# A minibinder against IscA, side chain by side chain

We begin with a 70-residue minibinder, modelled with its second and third helices lying against the iron-binding protein IscA from Gammaproteobacteria.

Starting design: DRLRKRAEMRLGIELLKEAIRNGKSKIVLGNMYFEFKVLVDVYEEKFGDSEYADAAFSEMRRTYDDFLNQ

Target: MAITLTDTAAQRIRDFLDKRGKGIGLRLGVKPSGCSGMAYVMEFADELQDEDQVFEDKGVKLIIDPKSLLYLDGTELDYAKEGLNEGFKFNNPNEKDRCGCGESFTV

Computed backbone of the complex, before any changes:
């Protein structure tokens, strides 16, 4: 299994899909960002594309393009509240050190 | 109700800009961007106003993409 969800993340995703009223799951990806890093991207998926890789955990479909999967494999997606900050967190074992701005990563 | 939703979308854009200025992480900003999409989709579905919805989302996306490319 390439990508996993915590119980809280799965429930939050289901809540968002219910509120939105449509969507088959969550699309996860990475895009180049900043100095030499990557940024995580989340989008709702309404349909699959031919090259999409589909994973399912805790009743949630995760849709990932093959290139992004190279960077995301083994990631656990969590949803956490830390003080005033609340949101999804990517626990990615492939992350290395990043620039001083924080959350960009290299592999 | 329509005007309230428009105000919420504009506030969301301004909050993203403030979070960028305050040095919030890309994960925090990504979550704000993701939740903004929910707000836009609900607005568009409820009022059928794709033009305003698309404009608001485009401004948010531009703001977020500009941050990611700096």
């Amino acid at each position: 299994m390439a990508i996993t969800l915590t119980d809280t993340a799965a429930q939050r995703i289901r809540d968002f899909l219910d509120k939105r009223g449509k969507g088959i799951g969550l699309r996860l990806g990475v895009k180049p960002s900043g100095c030499s890093g990557m940024a995580y991207v989340m989008e709702f998926a309404d349909e699959l594309q031919d090259e999409d890789q589909v994973f399912e955990d805790k009743g949630v479909k995760l849709i990932i393009d093959p290139k992004s999967l190279l960077y995301l494999d083994g990631t656990e997606l969590d949803y956490a509240k830390e003080g005033l900050n609340e949101g999804f967190k990517f626990n990615n074992p492939n992350e290395k050190d990043r620039c001083g701005c924080g959350e960009s990563f290299t592999v | 109700d329509r005007l309230r939703k428009r105000a919420e979308m504009r506030l969301g854009i301004e909050l993203l800009k403030e979070a960028i200025r305050n040095g919030k992480s890309k994960i925090v900003l990504g979550n704000m961007y993701f939740e903004f999409k929910v707000l836009v989709d609900v607005y568009e579905e409820k009022f059928g106003d794709s033009e305003y919805a698309d404009a608001a989302f485009s401004e948010m996306r531009r703001t977020y993409d500009d941050f990611l490319n700096q």

Every structure here, and every verdict on whether binding rose, fell or held steady, was computed rather than measured.

Helix 2 made most of the contacts. Near its start, binder Lys26 hydrogen-bonded to target Ser33 and Ser104, and binder Asn31 to the backbone of target Phe88. In its middle, Phe34 and Val38 met a largely nonpolar patch around target Phe16 and Phe44, and further along, binder Asp41 formed a salt bridge with target Arg20. From helix 3, Asp65 and Leu68 reached target Lys31.

Each step made one replacement in the binder and was compared with the parent sequence, meaning the best design up to that point.

## Helix 3 and the middle of helix 2

The first step, Arg61 to Gly, was predicted to be tolerated. This helix 3 arginine had only grazed target Glu43, and glycine made no lasting contact, so there was probably little to lose. Like every neutral replacement, it was not carried forward.

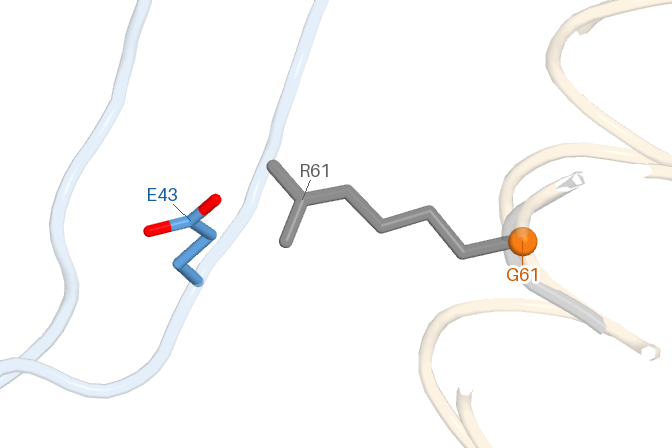
Arg61 to Gly beside target Glu43, with the old side chain in gray, the new in orange and target residues in blue. The close-ups each come from a single predicted structure, whose polar contacts are dashed; the discussion ignores those that don't recur across predictions.

Asn69 to Glu, at the end of helix 3, left predicted binding about the same. A faint contact with target Pro32 gave way to one with target Gly34. Elsewhere, binder Val28 settled against target Asn85, while binder Ser25 left target Glu103.

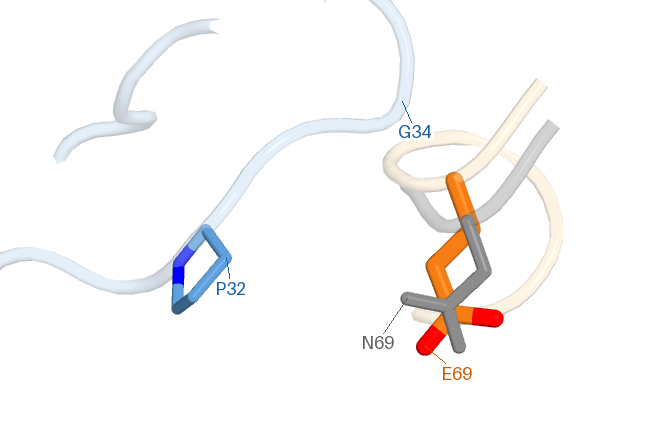
Asn69 to Glu, near target Pro32 and Gly34.

Phe34 to Tyr made a poorer predicted binder. The phenylalanine had nestled among target Phe16, Leu26, Met42, Glu43, Phe44 and Phe88, whereas the variant could not be placed reliably. Tyrosine adds only a hydroxyl, so we might infer that a polar group was costly in these oily surroundings.

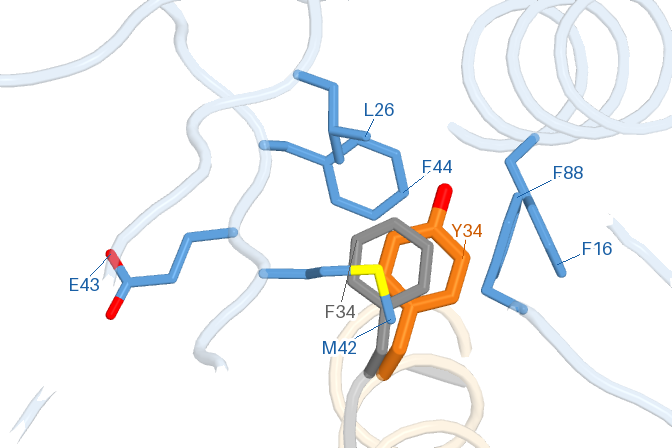
Phe34 to Tyr, laid onto the parent's pose among target Phe16, Leu26, Met42, Phe44 and Phe88.

Back on helix 3, Leu68 to Pro was a predicted loss. Leucine had rested against target Lys31 while its backbone hydrogen-bonded to target Ser33 and Gly34. With proline, no dependable binding arrangement emerged. Proline constrains the backbone and lacks an amide hydrogen, which may have disturbed this end of the helix.

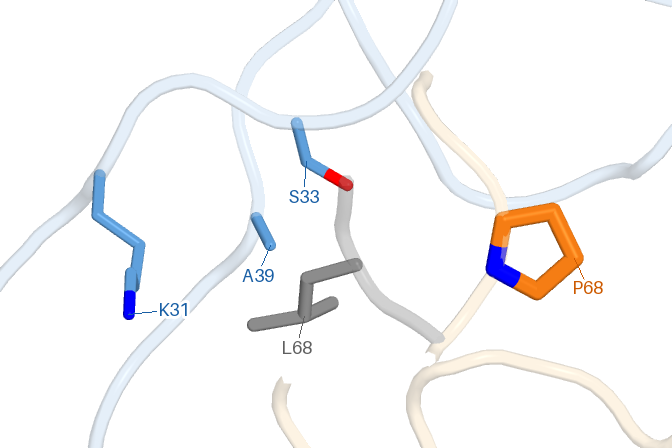
Leu68 to Pro, overlaid on the parent's pose beside target Lys31, Ser33 and Ala39.

At the same position, Leu68 to His was predicted to be damaging. Again the binder's placement was uncertain. Histidine keeps an ordinary backbone, which suggests that leucine's nonpolar side chain, lying along target Lys31, mattered in its own right.

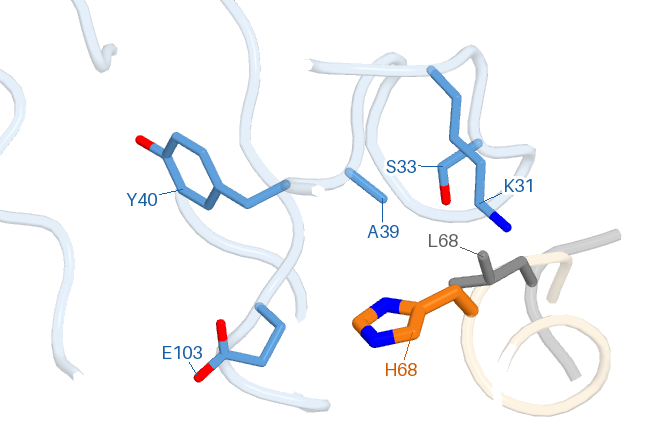
Leu68 to His, with target Lys31, Ser33, Ala39, Tyr40 and Glu103.

Gly30 to Ala, in helix 2, brought a large predicted gain. Glycine had made no stable contact, and alanine merely brushed target Tyr40 and Met42. But consider its neighbours: binder Ile27 now leaned on target Phe90, and binder Tyr33 packed against and hydrogen-bonded to target Glu43, although binder Asp41 lost its packing with target Arg20. Alanine favors a helix much more than glycine does, so the methyl group may have steadied helix 2 while filling a small gap. Ala30 entered the parent sequence.

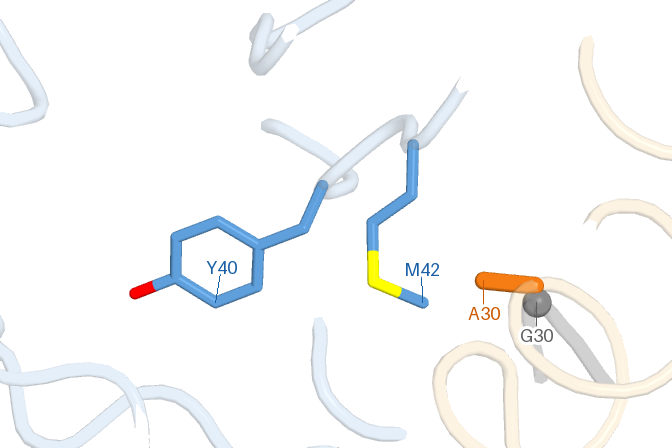
Gly30 to Ala, facing target Tyr40 and Met42.

On this new parent, Leu68 to Lys gave a far poorer predicted binder. Leucine had still lain against target Lys31, with a backbone hydrogen bond to target Ser33, but the variant found no convincing fit. Setting one positive charge beside another is a plausible cause.

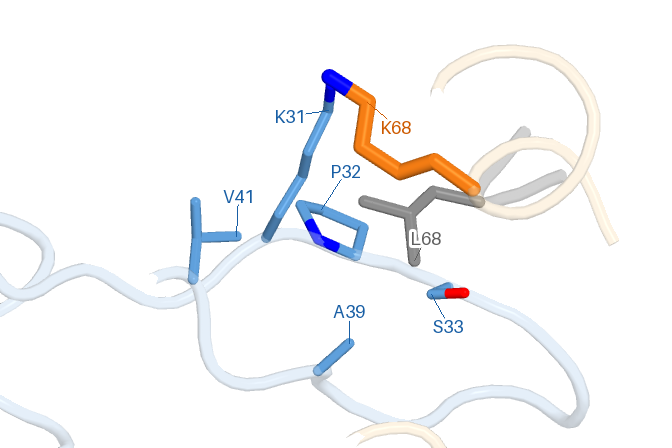
Leu68 to Lys, laid onto the parent's pose near target Lys31, Pro32 and Ser33.

Phe34 to Tyr, now tried alongside Ala30, was a large predicted loss. Phenylalanine had occupied the same patch as before, and with tyrosine the complex again became uncertain. Whatever Ala30 contributed, it apparently did not help the site accept a hydroxyl.

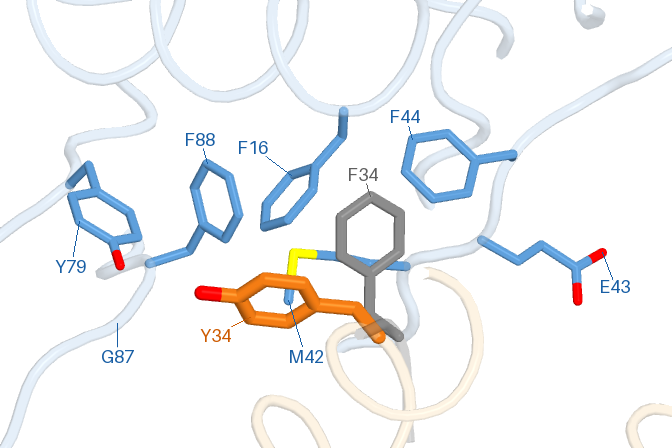
Phe34 to Tyr, with target Phe16, Met42, Phe44, Tyr79 and Phe88.

## The rim of the interface

Lys26 to Ser made little predicted difference. Lysine's hydrogen bonds to target Ser33 and Ser104 were exchanged for one from serine to the backbone of target Glu103, which perhaps compensated. On helix 3, Asp65 lost its salt bridge to target Lys31, binder Arg61 drew near that same positive charge, and binder Leu68 lost its hydrogen bond to target Ser33. Those polar links therefore looked dispensable. The parent kept Lys26.

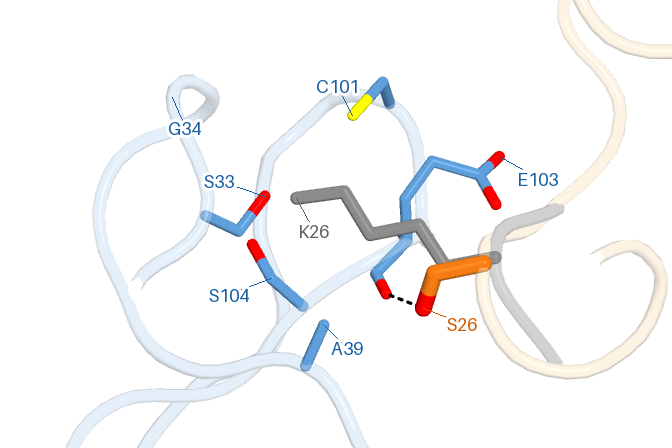
Lys26 to Ser, near target Ser33, Gly34, Glu103 and Ser104.

Asp41 to Asn was predicted to be damaging. Aspartate had formed a salt bridge with target Arg20 and touched target Lys22, while asparagine simply lay against Arg20. Binder Tyr33 also lost its hold on target Glu43. Binder Lys37 no longer sat close to the like charge of target Arg20, but that was evidently not enough. Since aspartate and asparagine are similar in size, the negative charge was probably what counted.

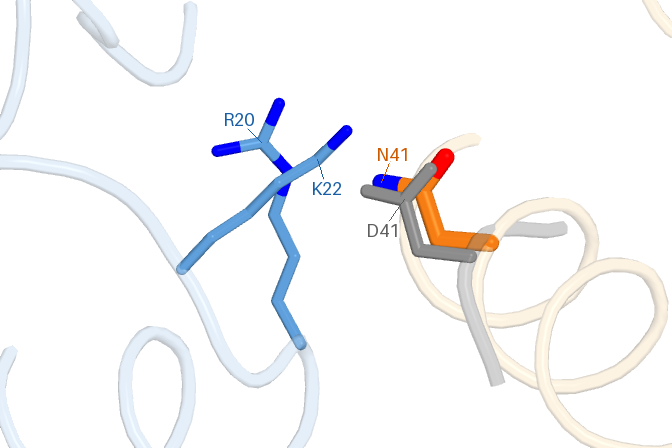
Asp41 to Asn, beside target Arg20 and Lys22.

Tyr64 to Phe, on helix 3, was neutral in the predictions. Tyrosine had skimmed target Tyr40 and Val41, phenylalanine skimmed only Val41, and binder Leu68 added packing against target Ser33. The hydroxyl seemed to matter little, and the parent stayed as it was.

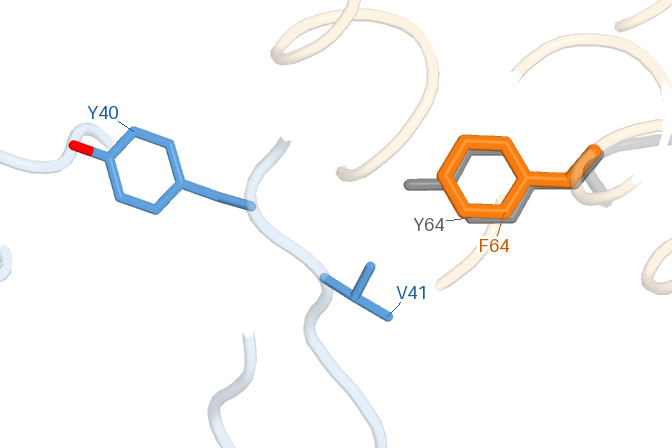
Tyr64 to Phe, next to target Tyr40 and Val41.

## Around the target's Phe88

With Phe34 to Lys, the design became a far poorer predicted binder. The ring had been surrounded by side chains such as target Leu26, Met42 and Phe88, and the lysine variant had no trustworthy placement. Burying a charge means stripping away its water, a cost this patch was unlikely to repay.

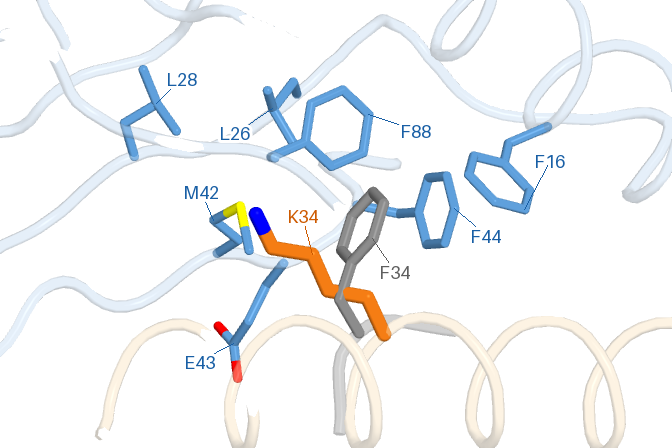
Phe34 to Lys, overlaid on the parent's pose among target Phe16, Leu26, Met42, Phe44 and Phe88.

One helical turn earlier, Asn31 to Glu was predicted to be severely damaging. Asparagine had fitted against target Gly87 and Phe88 and hydrogen-bonded to the Phe88 backbone. The variant's contacts could not be modelled with confidence. Glutamate is longer, is charged and has no side-chain hydrogen to donate, and any of these could have spoiled such a close fit.

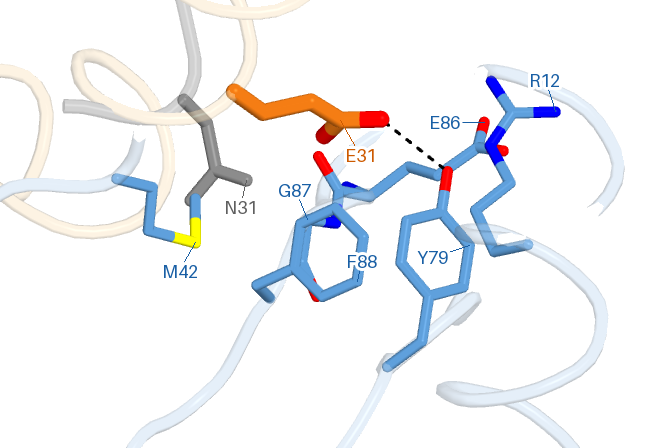
Asn31 to Glu, with target Arg12, Tyr79, Glu86, Gly87 and Phe88.

## The target's helix and the neighbouring strands

Glu45 to Lys was predicted to be advantageous. Glutamate, far along helix 2, had no steady partner on the target. Lysine reached the backbone of target Lys19 and made a hydrogen bond, and binder Asp41 regained its packing against target Arg20. Notice that this stretch of the target is positively charged, so charge alone would have argued for glutamate. A long side chain able to donate a hydrogen bond seems to have mattered more. Lys45 joined Ala30 in the parent sequence.

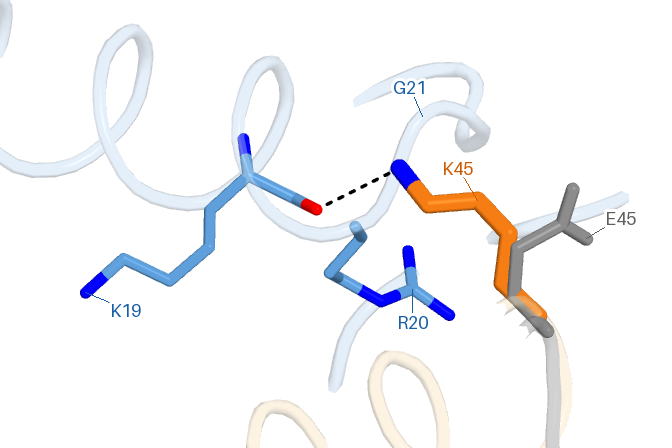
Glu45 to Lys, beside target Lys19, Arg20 and Gly21.

Val42 to Tyr produced a predicted loss. Valine had sat against target Lys19, but tyrosine held no consistent contact. Binder Val38 also parted from target Arg20, and binder Asp41 lost the packing and salt bridge it had with target Lys22. The ring may have been too bulky for valine's place.

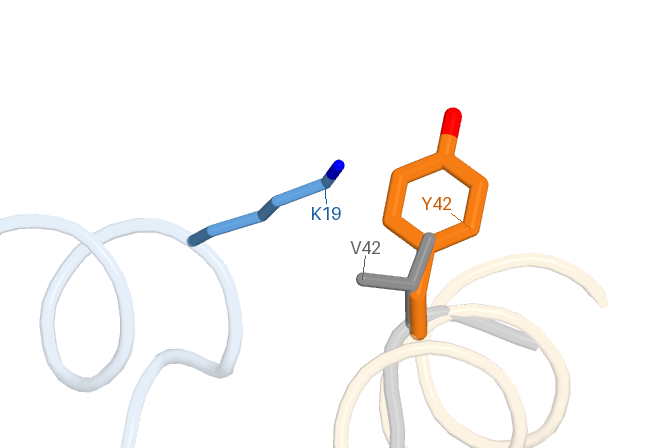
Val42 to Tyr, next to target Lys19.

Tyr64 to Trp was predicted to be tolerated. Like tyrosine, tryptophan made only glancing contact with target Tyr40 and Val41. Binder Lys26 gained packing against target Ser104, while the salt bridge from binder Asp65 to target Lys31 and the hydrogen bond from binder Leu68 to target Ser33 disappeared. With no net benefit, Tyr64 remained.

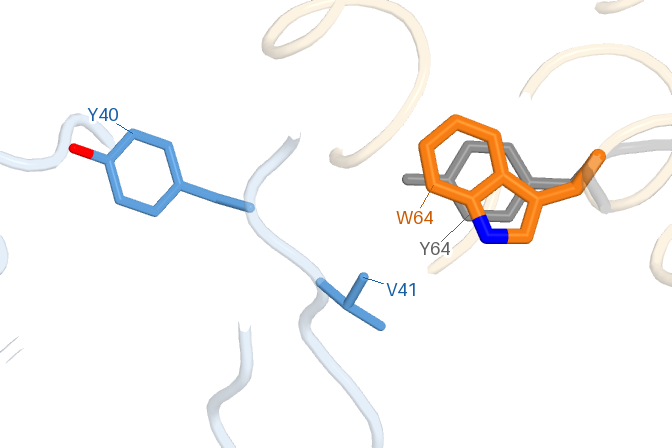
Tyr64 to Trp, near target Tyr40 and Val41.

Val38 to Met yielded a poorer predicted binder. Both side chains met target Phe16, Lys19, Arg20 and Phe44, so their own contacts do not explain the result. Nearby, target Lys22 was no longer close to binder Lys37, and it lost its packing and salt bridge with binder Asp41. Possibly the longer methionine nudged this edge out of position.

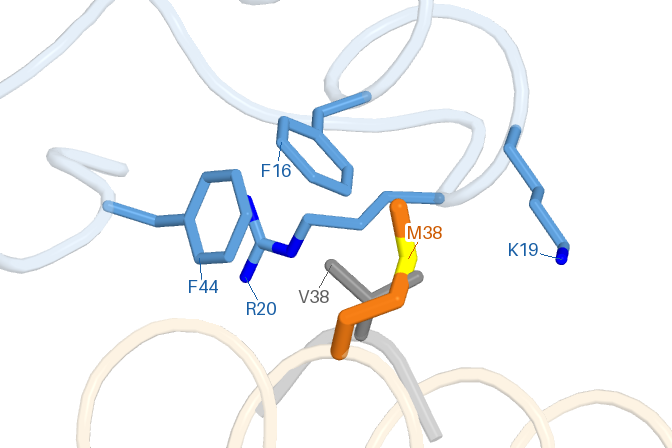
Val38 to Met, among target Phe16, Lys19, Arg20 and Phe44.

Phe34 to Leu made a better predicted binder. Leucine kept the contacts with target Leu26, Met42, Glu43, Phe44 and Phe88 but gave up target Phe16, and binder Asp41 stopped packing against target Lys22. No new contact accounts for the gain, although a smaller side chain that was still nonpolar may have sat more comfortably. Leu34 was kept.

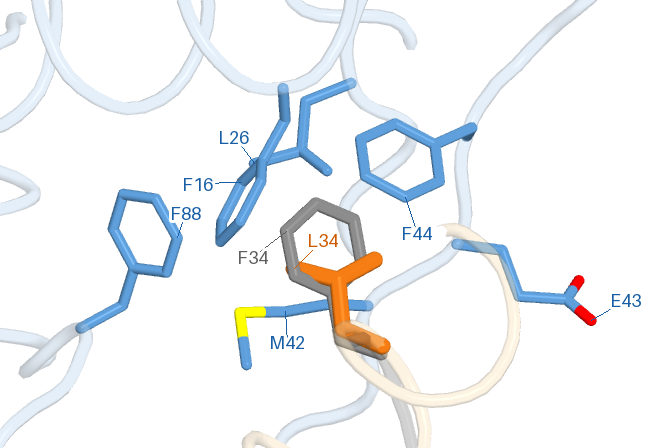
Phe34 to Leu, among target Phe16, Leu26, Met42, Glu43, Phe44 and Phe88.

## The interface as a whole

The best design combined Gly30 to Ala, Glu45 to Lys and Phe34 to Leu. Its interface was modelled with confidence, and it was a far better predicted binder than the start.

Final design: DRLRKRAEMRLGIELLKEAIRNGKSKIVLANMYLEFKVLVDVYEKKFGDSEYADAAFSEMRRTYDDFLNQ

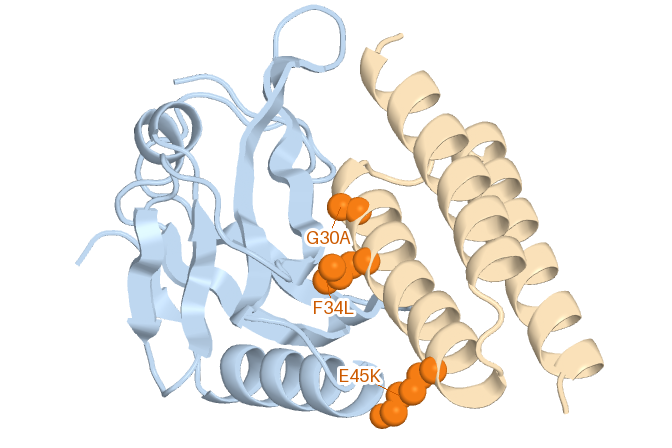
The final complex, with the target in pale blue, the binder in pale orange and side chains that differ from the start as orange spheres.

So what did IscA want from a binder? The predictions favored an interface carried by helix 2, with alanine rather than glycine at position 30, asparagine at 31 against the target's backbone, and a nonpolar side chain at 34, where leucine surpassed phenylalanine. Toward the target's helix, they favored compact valines at 38 and 42, a negative charge at 41 facing target Arg20, and lysine at 45, although its hydrogen bond was not among the final model's steady contacts.

On helix 3, they preferred leucine at 68 to proline, histidine or lysine. Binder positions 26, 61, 64 and 69 accepted the replacements tried. Along helix 2, the predictions argued against a hydroxyl or positive charge at 34, glutamate at 31, larger side chains at 38 and 42, and removing the charge at 41.